# Exploring mutations in a nanobody against a Rhizophagus lysozyme

The target was a lysozyme from Rhizophagus, possibly a single domain of the full protein.

Target sequence: MSLFKENFYDDPVGITTIGYGHNCKANKDSDKIKAPISIKEAEELLRKDLVKFEDYVNKQVPELNSNQFSAVVSFAYNLGCDKLRTSILLKKLKAGDTQGASEEFGRWVHAKRKRLPGLVRRREDERQLFLKK

Starting nanobody: QVQLVETGGGLVQAGGSLRLSCAASGNILRIAGMGWFRQAPGKQRELVAAIYIFGNLVYADSVKGRFTISRDNTKGSVYLQMNSLKPEDTAVYYCAALRLGRSGEFTEYWGRGTQVTVSS

Predicted complex (target, then binder):
């Protein structure tokens, strides 16, 4: 028994999902995955997902410690690497302004022009992880 | 090593609510998913809800609309708000976490469980 889902399902917001939370809409790969998947296939999907975002963040800011890295990767997955690429958060990270970068997480709390409490909580969780020694 | 400790279980009347908490400690960086399982006497352990590192959620059909999973990423903690409880929800509830090491290895960690009993 494991945390993964072997078959496709729609998450609560209607995104086709499989495995350990693999977003088939964002990856445009639902027609390329043959369910049911094994635990090893679910792990490989997760590894590929993490590698994409980890590689991008490492390329942009290789000096991050483990907590900072994890927080910025979480931000990039939720909003996309394009949003991170153009963000003031990344600009401040590249400038070495760690405290200033930490304050930028809280700006990213809207979806469909609406401030969402769930996003507010997520951004604060990411900021606190970023600042954790 | 990750240790998971569940709290918040207990006895509650049908229709009532409980909030389960799972505190993670130890090497909690890169927790890629956390979730709740339950096992009733004589039944197989079943996934109740999970939340993954990228924000996607899953719920068992039997708990949709009644249970809500949430997470505190900075503490590695996960919560299960259980509303409109039914006697059929009676089970030992287990927290589980998937951790991805920096070398790419996956490890699943399990708590010892907390009893939830829903009386009619």

The site combined the target's N-terminal stretch, with Leu3 and nearby Tyr20, and a helical surface bearing Leu46, Leu50 and Tyr77. Numbering runs sequentially along each chain and follows no antibody scheme. All structures and binding outcomes here were computed, and none was measured. Each design was made from, and compared with, the current lead, initially the starting nanobody.

## 1. V58N

V58N, in CDR2, was predicted to be neutral. Valine had rested against the target's Lys5 and Tyr9, while the polar asparagine kept only Tyr9. The Lys5 contact therefore seemed dispensable, and the lead was unchanged.

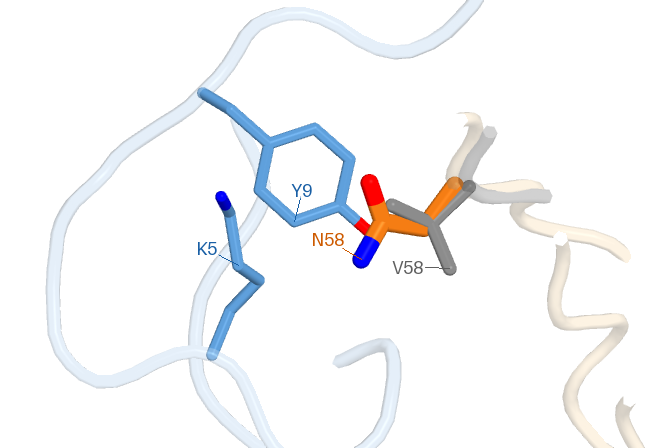
V58N beside target Lys5 and Tyr9, with the old side chain gray, the new one orange and target residues blue. The close-ups each come from a single predicted structure, whose polar contacts are dashed; the text counts only contacts that most of the models share.

## 2. E108L

The calculation neither favored nor disfavored E108L in CDR3. Glutamate had hydrogen-bonded to the target's Ser2, Tyr20 and Leu3 backbone. Leucine replaced those bonds with nonpolar contact to Leu3, apparently an even trade, and was not kept.

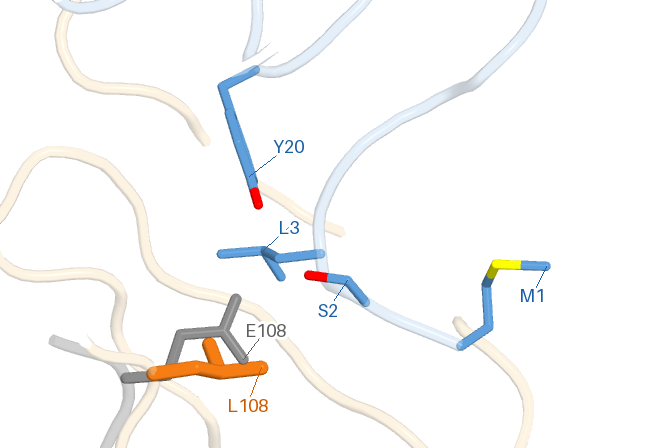
E108L near target Ser2, Leu3 and Tyr20.

## 3. I28W/R102V/F106W

Predicted affinity was lower with I28W/R102V/F106W. The binder's Ile28 (CDR1) and Arg102 (CDR3) had only grazed the target, and their replacements made no stable contact. Trp106, in CDR3, lay against target Glu43, Leu46 and Arg47, as phenylalanine had. The larger ring gained no partners, but the loss could not be assigned to any single mutation.

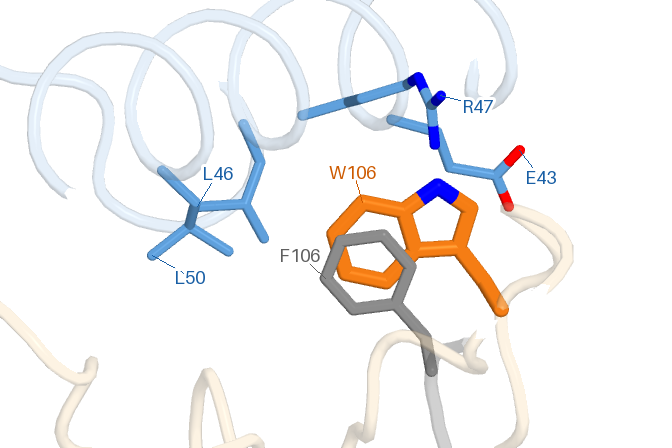
F106W with target Glu43, Leu46, Arg47 and Leu50.

## 4. Y52L

Y52L, in CDR2, was strongly disfavored by the calculation. Tyrosine had hydrogen-bonded to the backbone of target Leu3 while lying against Tyr20 and Gly21. With leucine, the complex could not be modelled reliably. Leucine has neither a flat ring nor a hydroxyl, and either may have been needed.

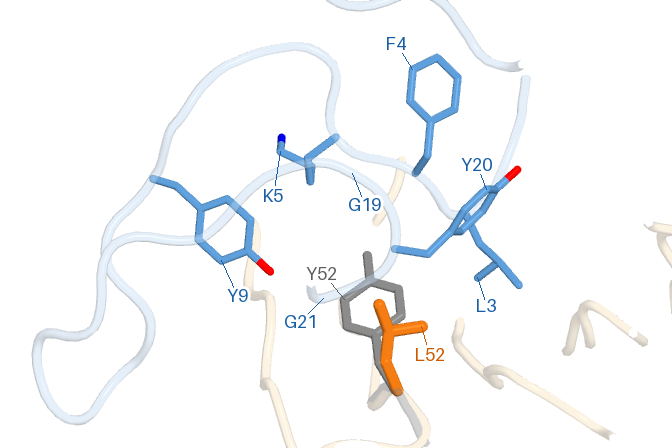
Y52L laid onto the earlier pose, near target Leu3, Tyr20 and Gly21.

## 5. L98F

The predicted effect of L98F in CDR3 was negative. Leucine had touched target Tyr20, and phenylalanine reached Leu3 and Leu46 as well. Elsewhere, however, binder Tyr59 lost target Pro12, and binder Thr74 lost Asp125. The bulkier ring may have shifted the nanobody, gaining local contact at the expense of overall fit.

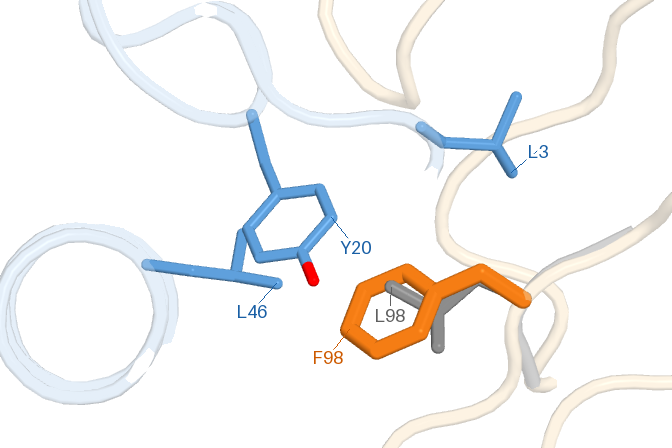
L98F with target Leu3, Tyr20 and Leu46, the old binder laid onto the new pose.

## 6. R30Y

R30Y, in CDR1, left predicted affinity about the same and was not kept. Arginine's salt bridge to target Glu54 gave way to tyrosine contacts with Ser74 and Tyr77, while binder Phe54 lost touch with Tyr77. The salt bridge appeared replaceable, as exposed ion pairs often are.

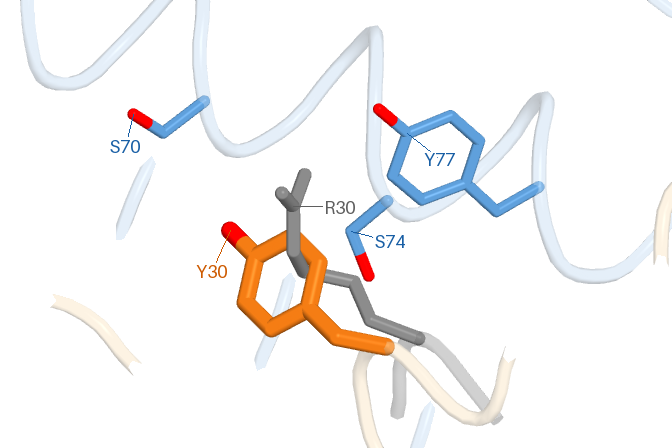
R30Y near target Ser74 and Tyr77, the old binder laid onto the new pose.

## 7. A32L

A32L, in CDR1, was predicted to be beneficial and became the current lead. Alanine had scarcely reached target Leu46, whereas leucine nestled against both Leu46 and Leu50. Covering this hydrophobic patch on the helix plausibly explained the gain, even though binder Ile53 gave up its own contact with Leu50.

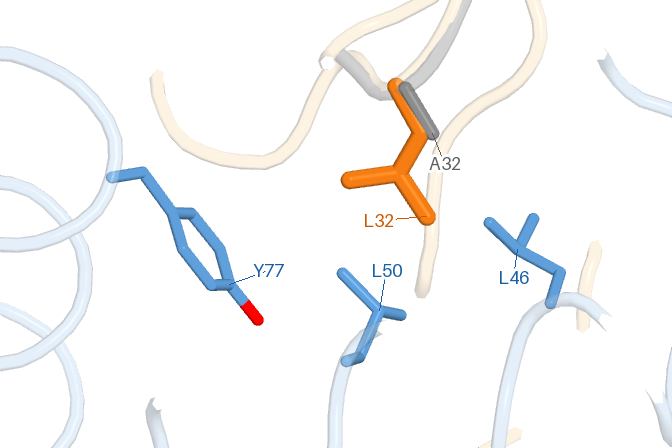
A32L with target Leu46, Leu50 and Tyr77, the old binder laid onto the new pose.

## 8. F106K

Predicted affinity was far lower with F106K. The CDR3 phenylalanine had covered target Glu43, Leu46 and Arg47, and lysine yielded no dependable binding arrangement. Although lysine could in principle pair with Glu43, it removed a broad hydrophobic face and would bring positive charge near Arg47, both plausible penalties.

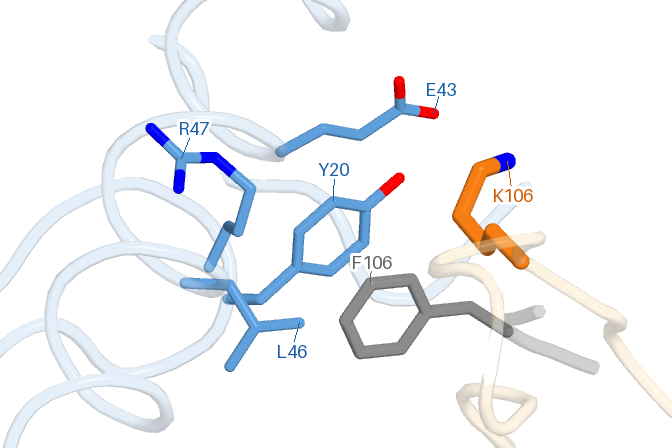
F106K near target Glu43, Leu46 and Arg47.

## 9. S103D

S103D, in CDR3, was predicted to be neutral. Neither serine nor aspartate held a lasting contact with the target, so the added charge had no evident partner. The A32L design remained the lead.

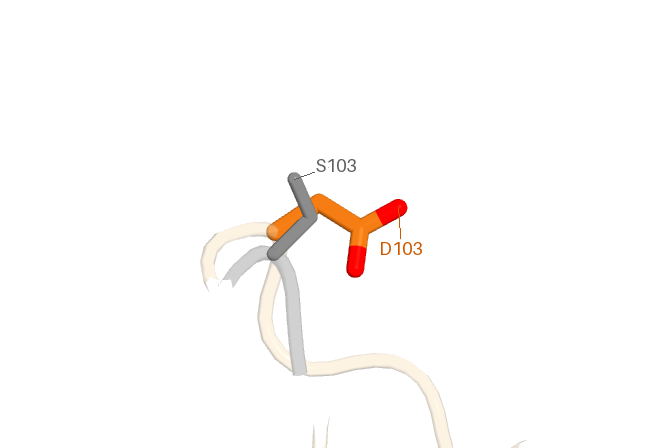
S103D, with no target residue close enough to be drawn.

## 10. G33A/I53V/V58A

The calculation favored G33A/I53V/V58A, which became the current lead. In CDR1, Ala33 only brushed target Leu3, as glycine had. In CDR2, Val53 kept the contact with target Tyr77, and Ala58 kept Lys5 and Tyr9. Binder Phe54 newly reached target Leu46. Trimming CDR2 may have let it settle better, but no mutation could be credited individually.

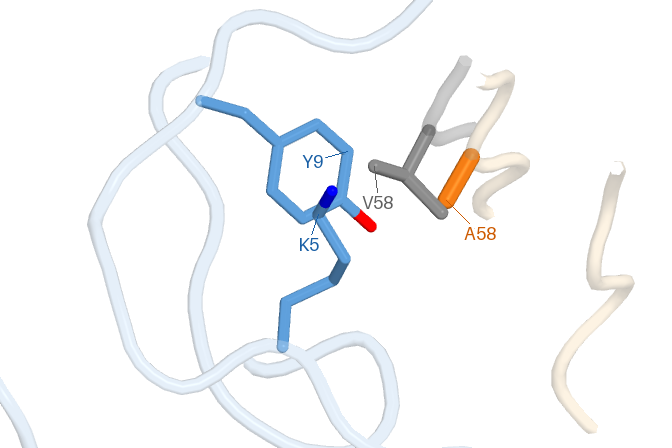
V58A beside target Lys5 and Tyr9.

## 11. L57F/S103D/E108N

Predicted affinity was higher again with L57F/S103D/E108N, and all three mutations were carried forward. In CDR2, Phe57 preserved leucine's backbone hydrogen bond to target Tyr9 and its contact with Pro12. In CDR3, Asp103 stayed clear of the target, while Asn108 kept the hydrogen bond to Ser2 but lost the one to the Leu3 backbone.

Nearby, binder Ala33 and Leu47 closed around target Leu3, and binder Asn56 exchanged a hydrogen bond with Asp11 for one with the Gly21 backbone. Since S103D alone had been neutral, the other two mutations were likelier contributors, though neither was isolated.

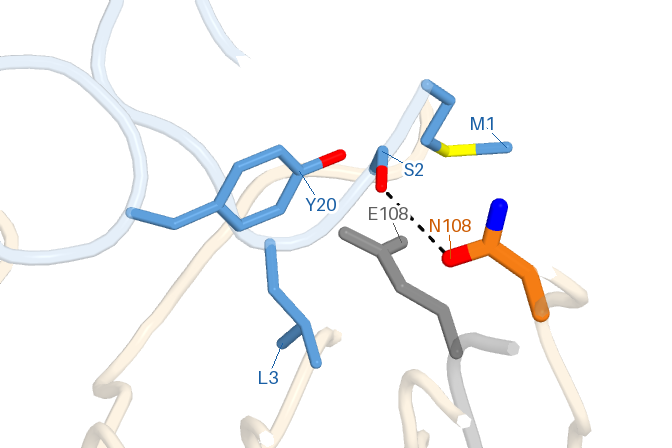
E108N near target Ser2, Leu3 and Tyr20.

## 12. R30N/F57Y/F106V

R30N/F57Y/F106V was predicted to be strongly deleterious. Binder Asn30 lost the salt bridge to target Glu54, Tyr57 lost the backbone bond to Tyr9, and Val106 touched only Glu43, releasing Leu46 and Arg47. Given the F106K result, losing the aromatic ring was a reasonable suspect, but the other mutations could have contributed.

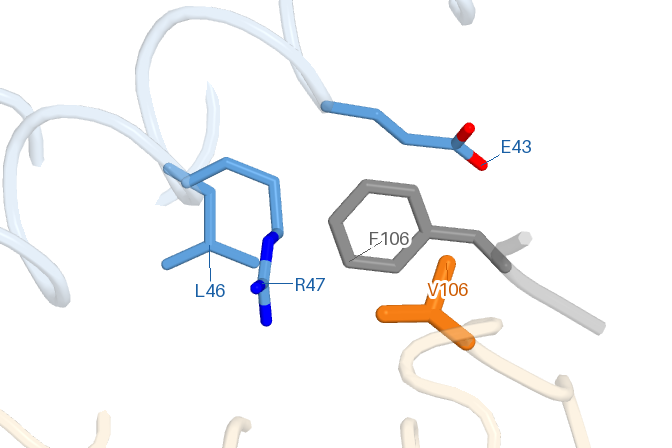
F106V with target Glu43, Leu46 and Arg47.

## 13. L29S

The predicted effect of L29S in CDR1 was positive, making it the current lead. Neither the lead's leucine nor the new serine touched the target consistently, and binder Arg30 lost its salt bridge to target Glu54. The contacts did not explain the improvement.

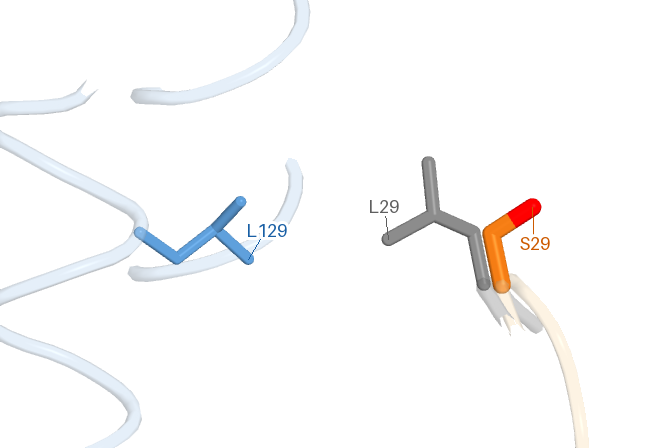
L29S near target Leu129.

## 14. Y52K

With Y52K, predicted affinity fell sharply. Tyrosine had still been bonded to the target's Leu3 backbone and seated against Tyr20 and Gly21, while the lysine variant could not be placed with confidence. Both a hydrophobic and a charged replacement had now fared badly, suggesting a need for tyrosine's particular shape and hydrogen bonding.

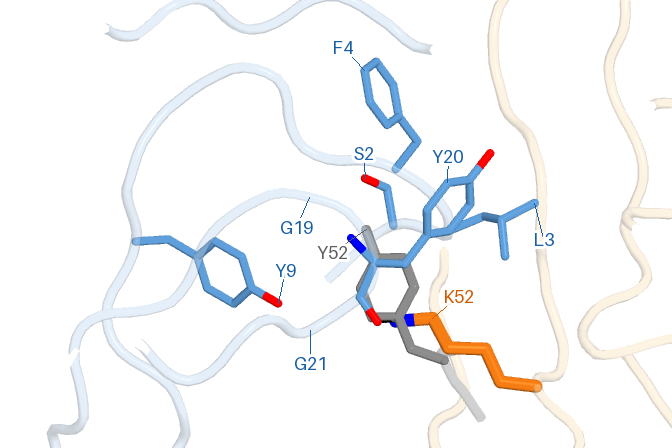
Y52K near target Leu3, Tyr20 and Gly21.

## 15. A96Y/E105W/N108H

The calculation heavily disfavored A96Y/E105W/N108H, all in CDR3. Tyr96 touched target Leu3, as alanine had. Trp105 lost glutamate's marginal contact with Arg47, and His108 hydrogen-bonded to Glu43 instead of Ser2. Binder Ala33 and Trp110 also lost target Leu3 and Met1, respectively. Together, the larger side chains may have crowded the target's N-terminus.

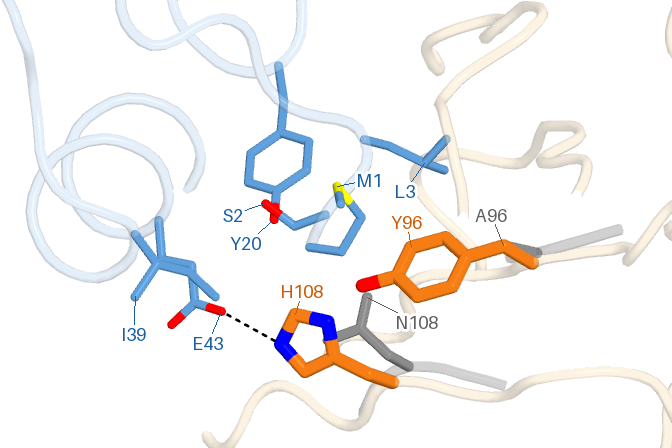
N108H and A96Y with target Met1, Ser2, Leu3 and Glu43.

## 16. F54L

F54L, in CDR2, had a large negative predicted effect. Phenylalanine had fitted among target Gly21, Leu46, Asp49, Leu50, Phe53 and Tyr77, with a backbone hydrogen bond to Asn78. Leucine retained only Leu46, Asp49 and Tyr77, and binder Val53 lost its backbone bond to Arg122. The pocket apparently needed the ring's size and shape as well as its hydrophobicity.

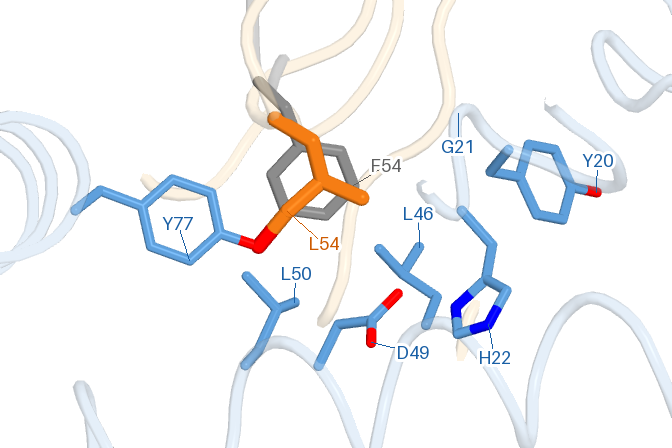
F54L among target Gly21, Leu46, Asp49, Leu50 and Tyr77.

## 17. A33P/F54I/N108L

Predicted affinity was much lower for A33P/F54I/N108L, and no trustworthy complex emerged. In the lead, binder Ala33 had touched target Leu3, Phe54 had filled its pocket, and Asn108 had bonded to Ser2. Leucine at 108 had been tolerated earlier, so suspicion fell on the missing ring at 54 and proline's backbone constraint at 33, without separating them.

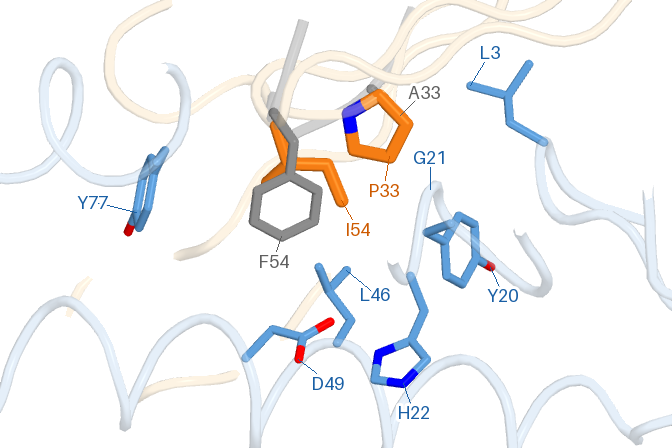
F54I and A33P laid onto the earlier pose, near target Leu3, Leu46 and Tyr77.

## 18. V53I/F57L/A58N

V53I/F57L/A58N, all in CDR2, was predicted to be deleterious. Each position kept its target partners: Tyr77 and Arg122 for 53, Tyr9 and Pro12 for 57, and Lys5 and Tyr9 for 58. However, binder Ala33 lost target Leu3, and binder Asn56 switched its hydrogen bonding from Gly21 back to Asp11 and Thr17. This partly undid the rearrangement seen in design 11, which may account for the decline.

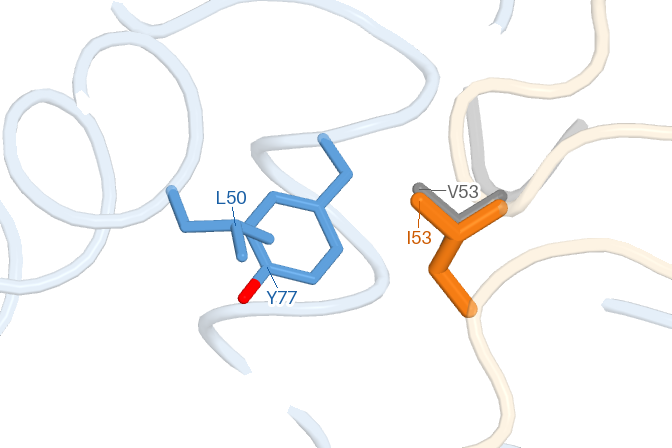
V53I beside target Leu50 and Tyr77.

## What the predictions favor for this target

Design 13 was the best overall, with predicted affinity far higher than the starting nanobody's and a confidently modelled interface. It carried L29S/A32L/G33A/I53V/L57F/V58A/S103D/E108N.

Final nanobody: QVQLVETGGGLVQAGGSLRLSCAASGNISRILAMGWFRQAPGKQRELVAAIYVFGNFAYADSVKGRFTISRDNTKGSVYLQMNSLKPEDTAVYYCAALRLGRDGEFTNYWGRGTQVTVSS

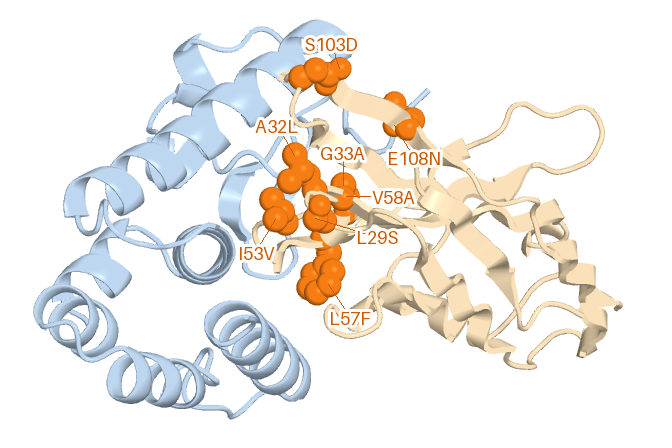
The final complex, with the target pale blue, the binder pale orange and side chains that differ from the start as orange spheres.

The predictions favored three aromatic anchors on the binder: Tyr52 against the target's Leu3 backbone, Tyr20 and Gly21; Phe54 in the pocket lined by Leu46, Leu50, Phe53 and Tyr77; and Phe106 across Glu43, Leu46 and Arg47. Leucine at binder position 32 added hydrophobic cover for target Leu46 and Leu50.

Around these anchors, the calculation preferred compact residues at binder positions 33, 53 and 58, and phenylalanine at 57 with asparagine at 108, although these gains came only in combinations. Serine was favored at 29 for reasons that remained unclear. Position 103 tolerated a negative charge, and the Arg30 salt bridge appeared optional.

The main thing to avoid was an aliphatic or charged replacement for an anchor, since every design containing one was strongly disfavored. Extra bulk near target Leu3 also looked risky, at binder position 98 and possibly at 96, where the predictions favored keeping leucine and alanine, respectively.